# Editing a nanobody against a putative quinol monooxygenase

Target, a putative quinol monooxygenase from Streptosporangiales: MLIVIGTGRPLPERREEFLRAAQAMAEATRGDAGCLSYGFLGSIDDDTVVSLEVWTDRAALDAHLEHPHTRDFLSHAARLTDGTSDLAVYDAHRTDHPAQSADAG

Starting binder, a 122-residue nanobody (VHH): QVQLQESGGGLVQAGGSLRLSCAVSGSKHPILEMGWYRQAPGKQREFVASINIIGGIKYRDSVKGRFTISRDNAKNTVYLQMNSLKPEDTAVYYCNANDLETLGLGPEYGYWGQGTQVTVSS

Here is the predicted structure of the unmutated complex.
């Protein structure tokens, strides 16, 4: 299971355009094979926008990155941000609730 | 197989400009990050600049404001515009690329070009 965290700061004059594109991207991406979760979140403290994504495996994420809607969005979004964007990919597994999992062993 | 081809190096006077290019071919996976490193004789290879697939850019402090990195996704190509060149910029410049398999794992896991010589005379 992969967790992908993207961060970016939309240019102030392009923020509404960025958010509209991000919303359309999230709607399209939830239909991609192996997408377990996909959404955009706004920071409470500043104008940072965060993408939070969960994918079943590497093959699903690779296929998503090559999809036309993804390529179009990434190209468009890069022009709408201030160049401080970052992308992190984590290999992860979901653990059960710690109190319940301790009894299971 | 993934191949990286640098071009645009050469000899230039101090204060001059050069534009490096690096084209990636043969990749079976999306390229998430591309960048430039350099190595002068007798020194360790050092980071110069990088650009990721979502438009994030980083520079070594000593080149910030003088060098500009850019990416053409349609050509799968990264560029380094080098302005206000100084003798201390003299080095072999190497292109680097990372896909999902190599990103963040260290230099031995990324793809590397053969390098292009940049020589800045006083």
């Amino acid at each position: 299971m992969l967790i992908v965290i993207g961060t970016g700061r939309p240019l102030p004059e392009r923020r509404e355009e960025f958010l509209r594109a991000a919303q359309a991207m999230a709607e399209a991406t939830r239909g991609d094979a192996g997408c377990l979760s996909y959404g955009f979140l706004g920071s409470i403290d500043d104008d940072t926008v965060v993408s939070l994504e969960v994918w079943t495996d590497r093959a699903a994420l690779d296929a998503h990155l090559e999809h036309p809607h993804t390529r179009d969005f990434l190209s468009h979004a890069a022009r709408l941000t201030d160049g401080t964007s970052d992308l992190a990919v984590y290999d992860a597994h979901r653990t059960d609730h710690p109190a319940q999992s301790a009894d299971a062993g | 197989q993934v191949q990286l081809q640098e071009s645009g190096g050469g000899l230039v006077q101090a204060g001059g400009s050069l534009r490096l290019s690096c084209a990636v071919s043969g990749s079976k996976h999306p390229i998430l990050e591309m960048g430039w490193y350099r190595q002068a004789p007798g020194k360790q290879r050092e980071f110069v600049a990088s650009i990721n697939i979502i438009g994030g850019i980083k520079y070594r402090d000593s080149v910030k404001g003088r060098f500009t990195i850019s990416r053409d996704n349609a050509k799968n190509t990264v560029y380094l515009q080098m302005n206000s060149l100084k003798p201390e910029d003299t080095a072999v410049y190497y292109c680097n690329a990372n896909d999902l398999e190599t990103l963040g794992l260290g230099p031995e896991y990324g793809y590397w070009g053969q390098g292009t010589q940049v020589t800045v005379s006083s």

The site spanned target helices, strands and the G83–S85 loop. In the binder's CDR1, H29 hydrogen-bonded to target D62, and P30 rested against target D62, L65 and E66. In CDR2, N52 hydrogen-bonded to the backbone of target S85, I53 met target L74, I54 lay along target S85, D86 and L87, and I57 shared a backbone hydrogen bond with target G83. In CDR3, L100 contacted target R58, L61 and V89, with a hydrogen bond from its backbone to R58.

Residues were numbered sequentially along each chain, without an antibody numbering scheme. Nothing was measured in a lab: all structures and outcomes were computed predictions. Each variant was made from, and compared with, the best design up to that point, called the parent sequence.

Variant 1. I54T — predicted call: far worse. In the parent sequence, this CDR2 isoleucine lay against target S85, D86 and L87. With threonine, the model could not place the binder reliably. Threonine keeps the branched shape but is smaller and more polar, so the loss of nonpolar surface against target L87 was a plausible cause.

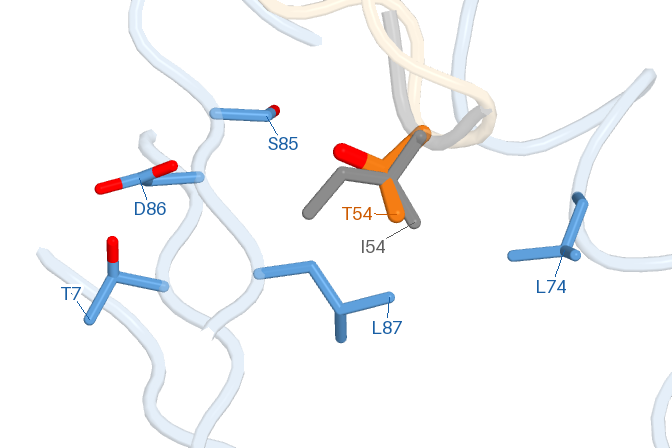
Close-up of I54T, with the old side chain in gray, the new one in orange and target T7, L74, S85, D86 and L87 in blue. The close-ups each come from a single predicted structure, whose polar contacts are dashed; the discussion ignores those that don't recur across predictions.

Variant 2. The predicted effect of G56F on binding, judged against the parent sequence, was a large reduction. G56 in CDR2 had only grazed target G83 and S85, and the variant had no dependable bound arrangement. A phenyl ring may have been impossible to fit beside that loop, or CDR2 may have needed a backbone shape that glycine adopts most easily.

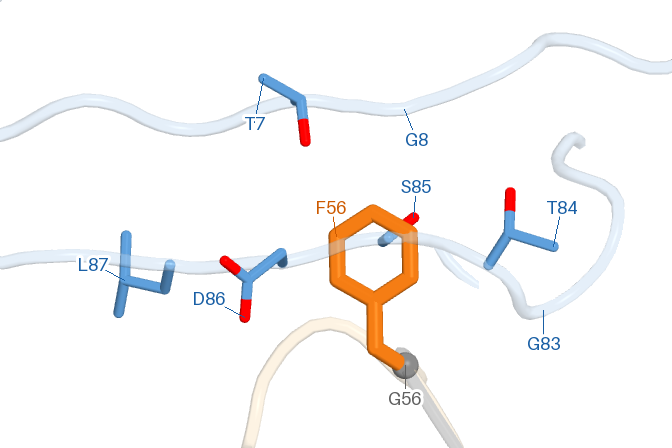
G56F laid onto the earlier design's pose, with target T7, G8 and G83 through L87.

Variant 3. K28G appeared to have essentially no effect on modelled binding. Neither lysine nor glycine at this CDR1 position made a lasting contact with the target, which probably explained why a long, charged side chain was dispensable. The edit was not carried forward.

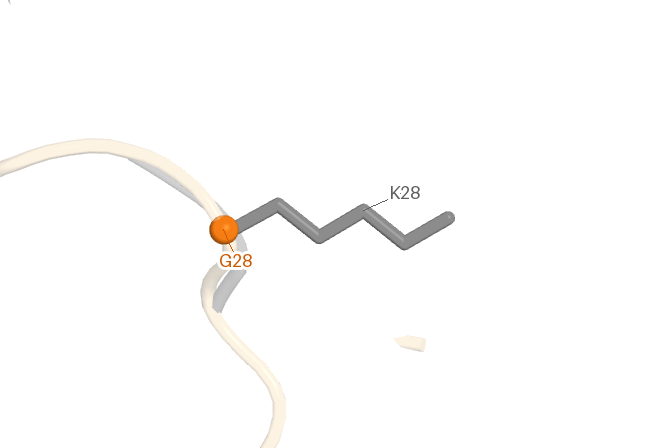
Close-up of K28G, with no target residue near enough to draw.

Variant 4. Carrying G56L, the nanobody was expected to be a much weaker binder than the parent sequence. Glycine's light contact with target G83 and S85 gave way to an uncertain placement of the whole binder. Leucine is smaller than phenylalanine and has no ring, suggesting that the difficulty at position 56 extended beyond aromatic side chains.

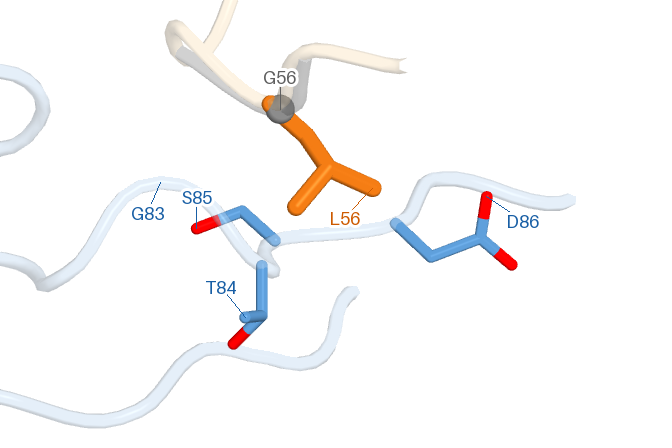
G56L laid onto the earlier design's pose, with target G83, T84, S85 and D86.

Variant 5. The model estimated that G55V diminished binding. G55 in CDR2 had skimmed target A78, G83 and S85, whereas valine pressed on G83 and S85 and the binder shifted. Binder H29, L32 and L100 gained contacts with target R58, L65 and L87, respectively. However, the hydrogen bonds from binder N52 to target S85 and from binder I57 to target G83 were lost. The branched side chain seemed to lever CDR2 out of position, at a cost the added packing did not repay.

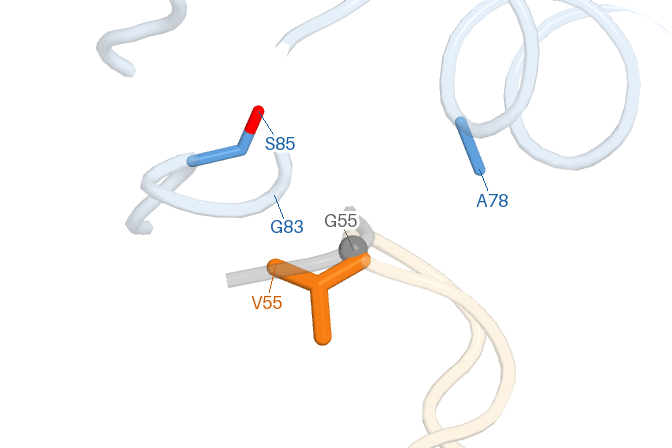
Close-up of G55V with target A78, G83 and S85.

Variant 6. The G56I edit severely compromised predicted affinity. Where glycine had sat lightly beside target G83 and S85, isoleucine left no trustworthy complex to inspect. Isoleucine branches right next to the backbone, adding bulk and restricting the loop's shape, and either could have been responsible.

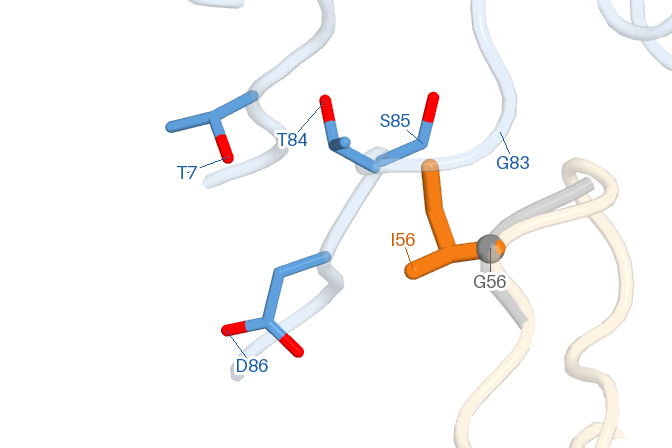
G56I laid onto the earlier design's pose, with target T7 and G83 through D86.

Variant 7. K28H — predicted call: no real difference. Histidine, like the lysine it replaced, formed no persistent contact with the target. Together with K28G, this suggested that binder position 28 lay outside the working interface. The parent sequence kept its lysine.

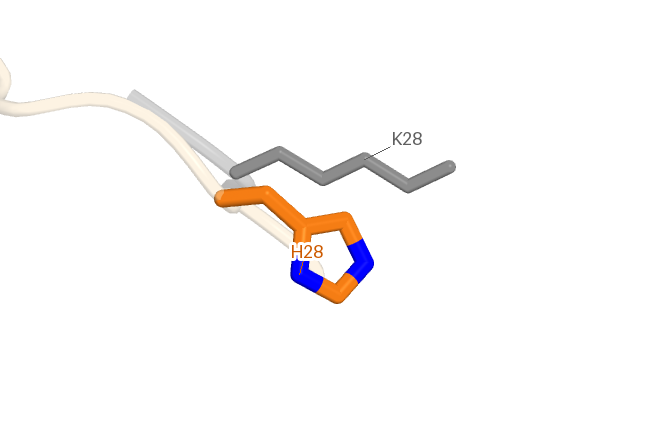
Close-up of K28H, with no target residue within drawing range.

Variant 8. Judged against the parent sequence, the computed effect of I57P on binding was a steep reduction. The backbone of I57 in CDR2 had hydrogen-bonded to that of target G83, and with proline no convincing pose emerged. Proline lacks a backbone NH and its ring constrains the chain, so it probably disrupted this pairing.

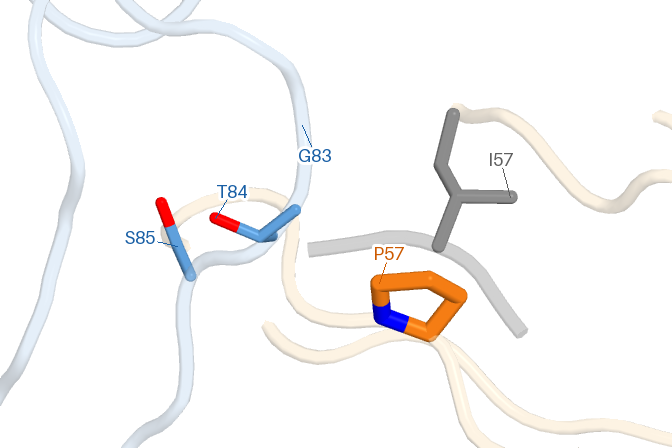
Close-up of I57P with target G83, T84 and S85.

Variant 9. G55A appeared to improve modelled binding and was carried into the parent sequence. Glycine's glancing contacts with target A78, G83 and S85 were replaced by definite packing against A78, in a helix. Next door, the backbone of binder I54 gained a hydrogen bond to target S85. A single methyl group apparently filled a small gap without displacing CDR2 as the larger valine had.

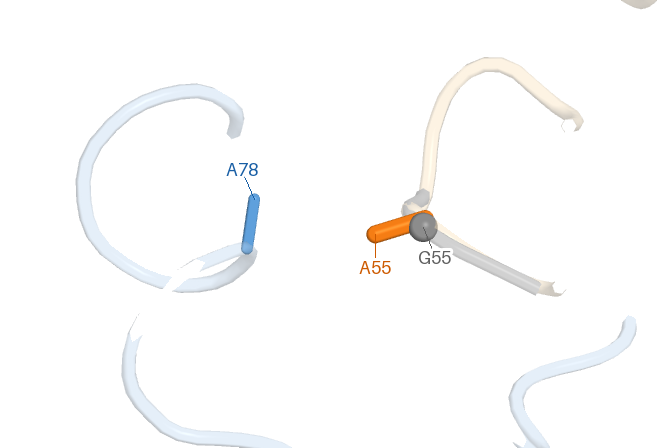
Close-up of G55A with target A78.

Variant 10. Carrying N52S, the nanobody was predicted to be a weaker binder than the parent sequence. N52 in CDR2 had hydrogen-bonded to the backbone of target S85, but serine held no stable contact and the binder moved. Binder A55 came off target A78, binder L100 came off target R58, and binder I57 lost its bond to target G83. In the new pose, binder I53 met target R71 and binder K58 bonded to the backbone of target G83, while binder R71 approached the like-charged target R71. Serine was probably too short to maintain a bond that helped align the interface.

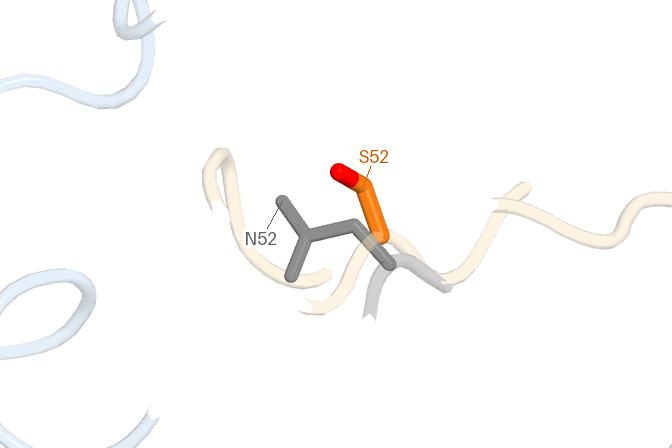
N52S with the old binder laid onto the new pose, and no target residue near enough to draw.

Variant 11. The model estimated that H29S left binding about the same. Histidine and serine at this CDR1 position each hydrogen-bonded to target D62, so a small hydroxyl seemed to serve that carboxylate about as well as an imidazole ring. H29 stayed in the parent sequence.

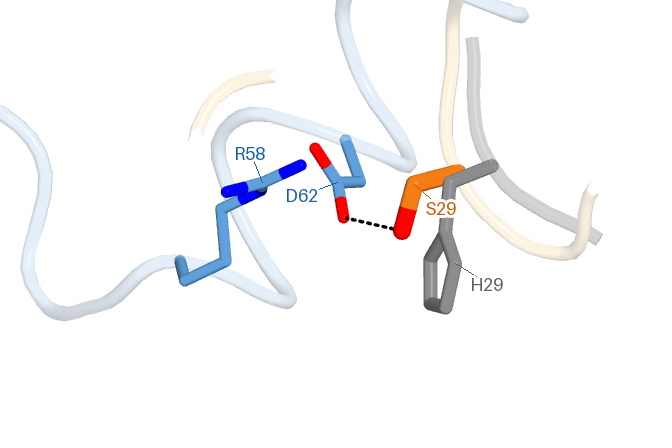
Close-up of H29S with target R58 and D62.

Variant 12. The I53W edit greatly compromised computed affinity. I53 in CDR2 had made a nonpolar contact with target L74, and with tryptophan the model found no reliable way to seat the binder. Tryptophan is also hydrophobic, so its broad, rigid double ring was the likelier problem against this helix.

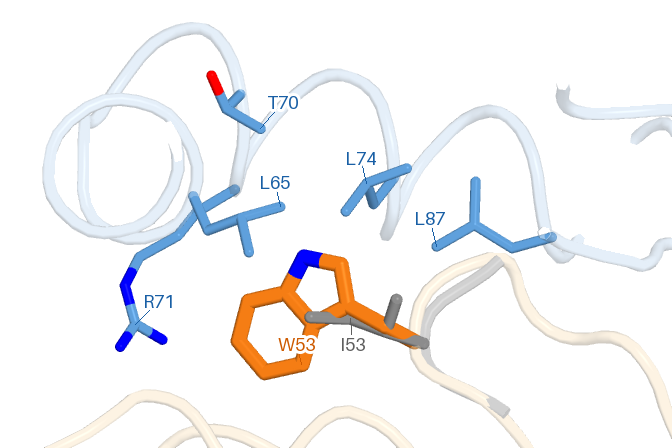
Close-up of I53W with target L65, T70, R71, L74 and L87.

Variant 13. P30M — predicted call: worse. The CDR1 proline had fitted against target D62, L65 and E66, while methionine retained only L65. A compact ring probably matched this helical surface better than a long, flexible chain did, and it may also have steadied CDR1.

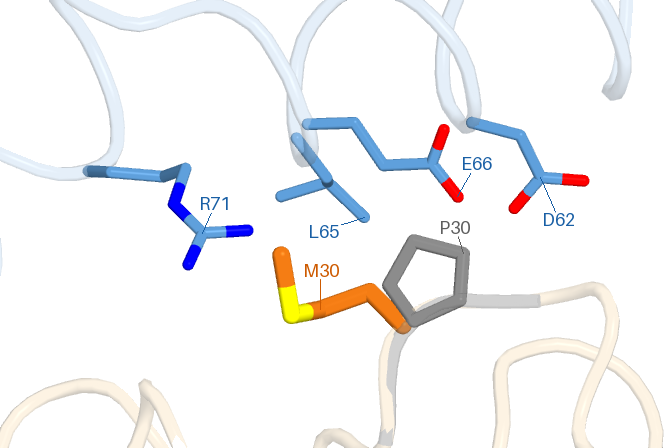
Close-up of P30M with target D62, L65, E66 and R71.

Variant 14. The modelled effect of L100F on binding, relative to the parent sequence, was a reduction. Leucine in CDR3 had reached target R58, L61 and V89, but phenylalanine touched only R58. The larger, flat ring may have been an awkward fit in the space among those residues.

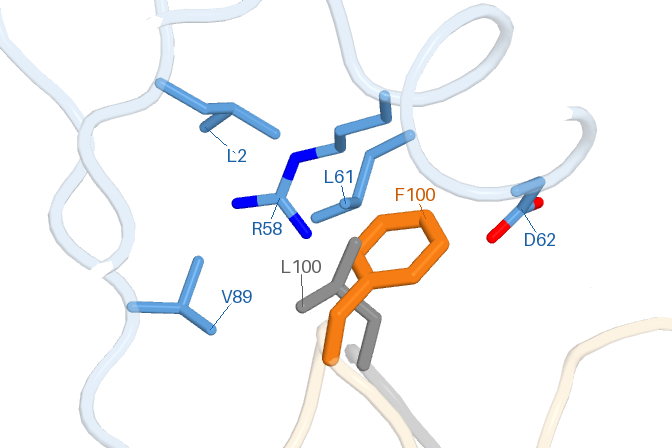
Close-up of L100F with target L2, R58, L61, D62 and V89.

Variant 15. N52Y appeared to impair predicted binding severely. Asparagine had bonded to the backbone of target S85, and the tyrosine variant yielded no credible complex. Since both a shorter and a much larger polar residue had fared poorly, the position seemed to depend on the reach and geometry of the asparagine amide.

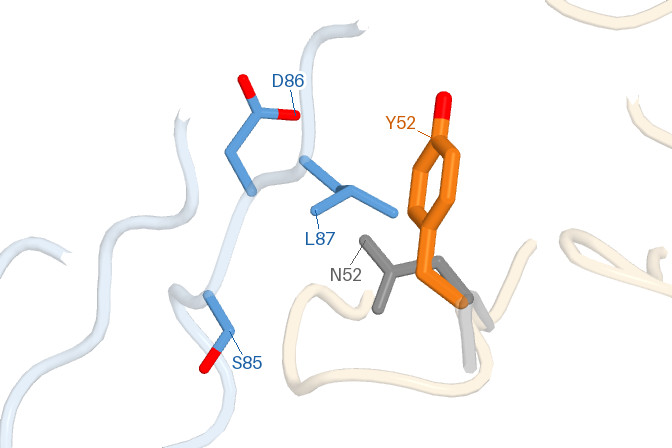
N52Y laid onto the earlier design's pose, with target S85, D86 and L87.

Variant 16. Carrying G56E, the nanobody was expected to bind far more weakly than the parent sequence. Glycine had brushed target G83 and S85, while glutamate left the binder's position unresolved. A negative charge near target D86 might have contributed, but uncharged replacements had also done badly, making the loss of glycine the simpler explanation.

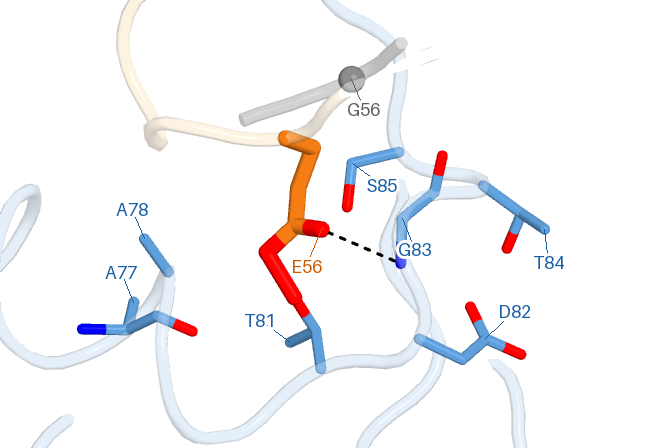
Close-up of G56E with target A77, A78 and T81 through S85.

Variant 17. The model estimated that G56S sharply diminished binding. Even this small side chain, in place of the glycine beside target G83 and S85, gave no secure pose. The result pointed to either an extremely tight space or a backbone turn requiring glycine, and the contacts could not distinguish the two.

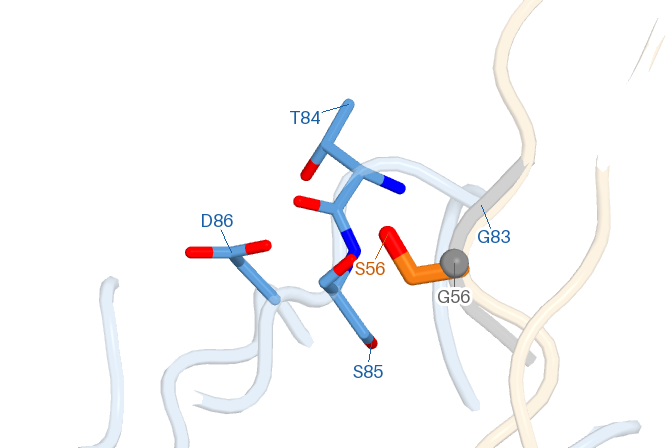
G56S laid onto the earlier design's pose, with target G83, T84, S85 and D86.

Variant 18. The I54Y edit boosted predicted affinity and joined G55A in the parent sequence. Isoleucine had lain along target S85, D86 and L87, with its backbone bonded to S85. Tyrosine gave up S85, kept D86 and L87, reached target L74 and hydrogen-bonded to target E53 in a strand. Nearby, binder N52 gained a hydrogen bond to target D86 and contact with L87, while binder I53 switched from target L74 to L87. The ring plausibly supplied the nonpolar surface that threonine had lacked, while extending a hydroxyl to an acidic partner.

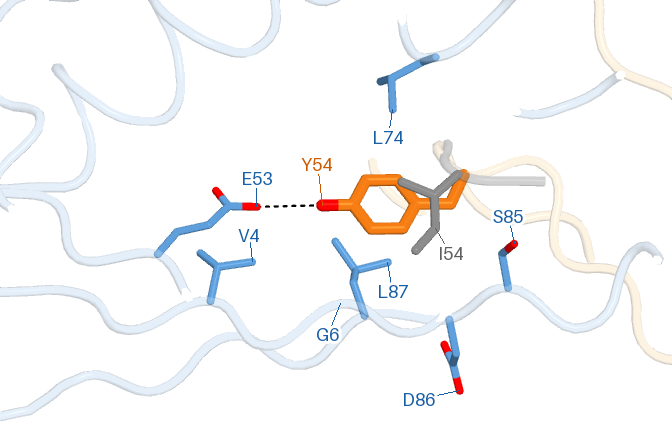
Close-up of I54Y with target V4, G6, E53, L74, S85, D86 and L87.

Variant 19. L100V — predicted call: better, and the edit was kept. Valine in CDR3 retained leucine's contact with target R58 but not those with L61 and V89, and binder I53 regained target L74. Phenylalanine had shed the same contacts and fared worse, so those local changes did not explain the gain. Possibly the smaller side chain let the rest of the binder settle more comfortably.

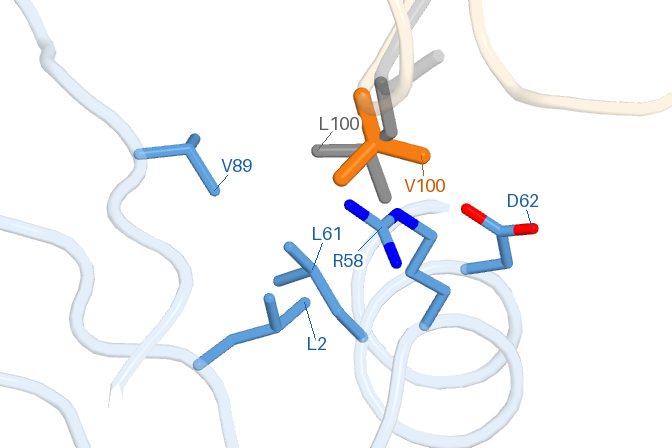
Close-up of L100V with target L2, R58, L61, D62 and V89.

The best design overall carried I54Y/G55A/L100V: QVQLQESGGGLVQAGGSLRLSCAVSGSKHPILEMGWYRQAPGKQREFVASINIYAGIKYRDSVKGRFTISRDNAKNTVYLQMNSLKPEDTAVYYCNANDVETLGLGPEYGYWGQGTQVTVSS

It was predicted to bind far better than the starting design, although confidence in its modelled interface was only moderate. That interface also included a salt bridge from binder K58 to target D86, packing of binder E101 against target R58, and a potentially repulsive approach of binder E33 to target D86. None of those binder positions was edited, so their contributions remained untested.

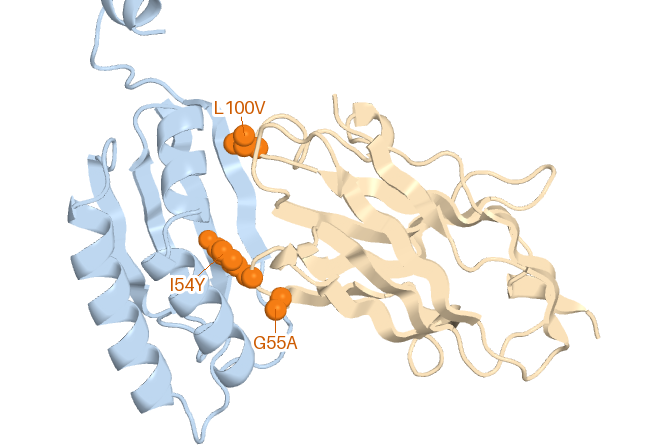
The whole final complex, with the target in pale blue, the binder in pale orange and the side chains changed by I54Y/G55A/L100V as orange spheres.

Against this target, the predictions favored an interface carried mainly by a closely fitted CDR2. They favored asparagine at binder position 52 to bond with the backbone of target S85, glycine at 56, and a backbone at 57 able to pair with target G83. Around these, they preferred isoleucine at 53 against target L74 and L87, tyrosine at 54 to cover the same leucines and reach target E53, and alanine at 55 against target A78. Outside CDR2, they favored proline at binder position 30 and a compact valine at 100. Either histidine or serine at 29 served target D62, and binder position 28 was indifferent to the changes tried.

The predictions disfavored every tested replacement of binder G56 or N52, along with proline at 57, threonine at 54 and methionine at 30. They also disfavored excess bulk in the form of tryptophan at 53, valine at 55 or phenylalanine at 100. Among the edits tried, a large aromatic side chain helped only at 54, where it found both nonpolar surface and a hydrogen-bond partner.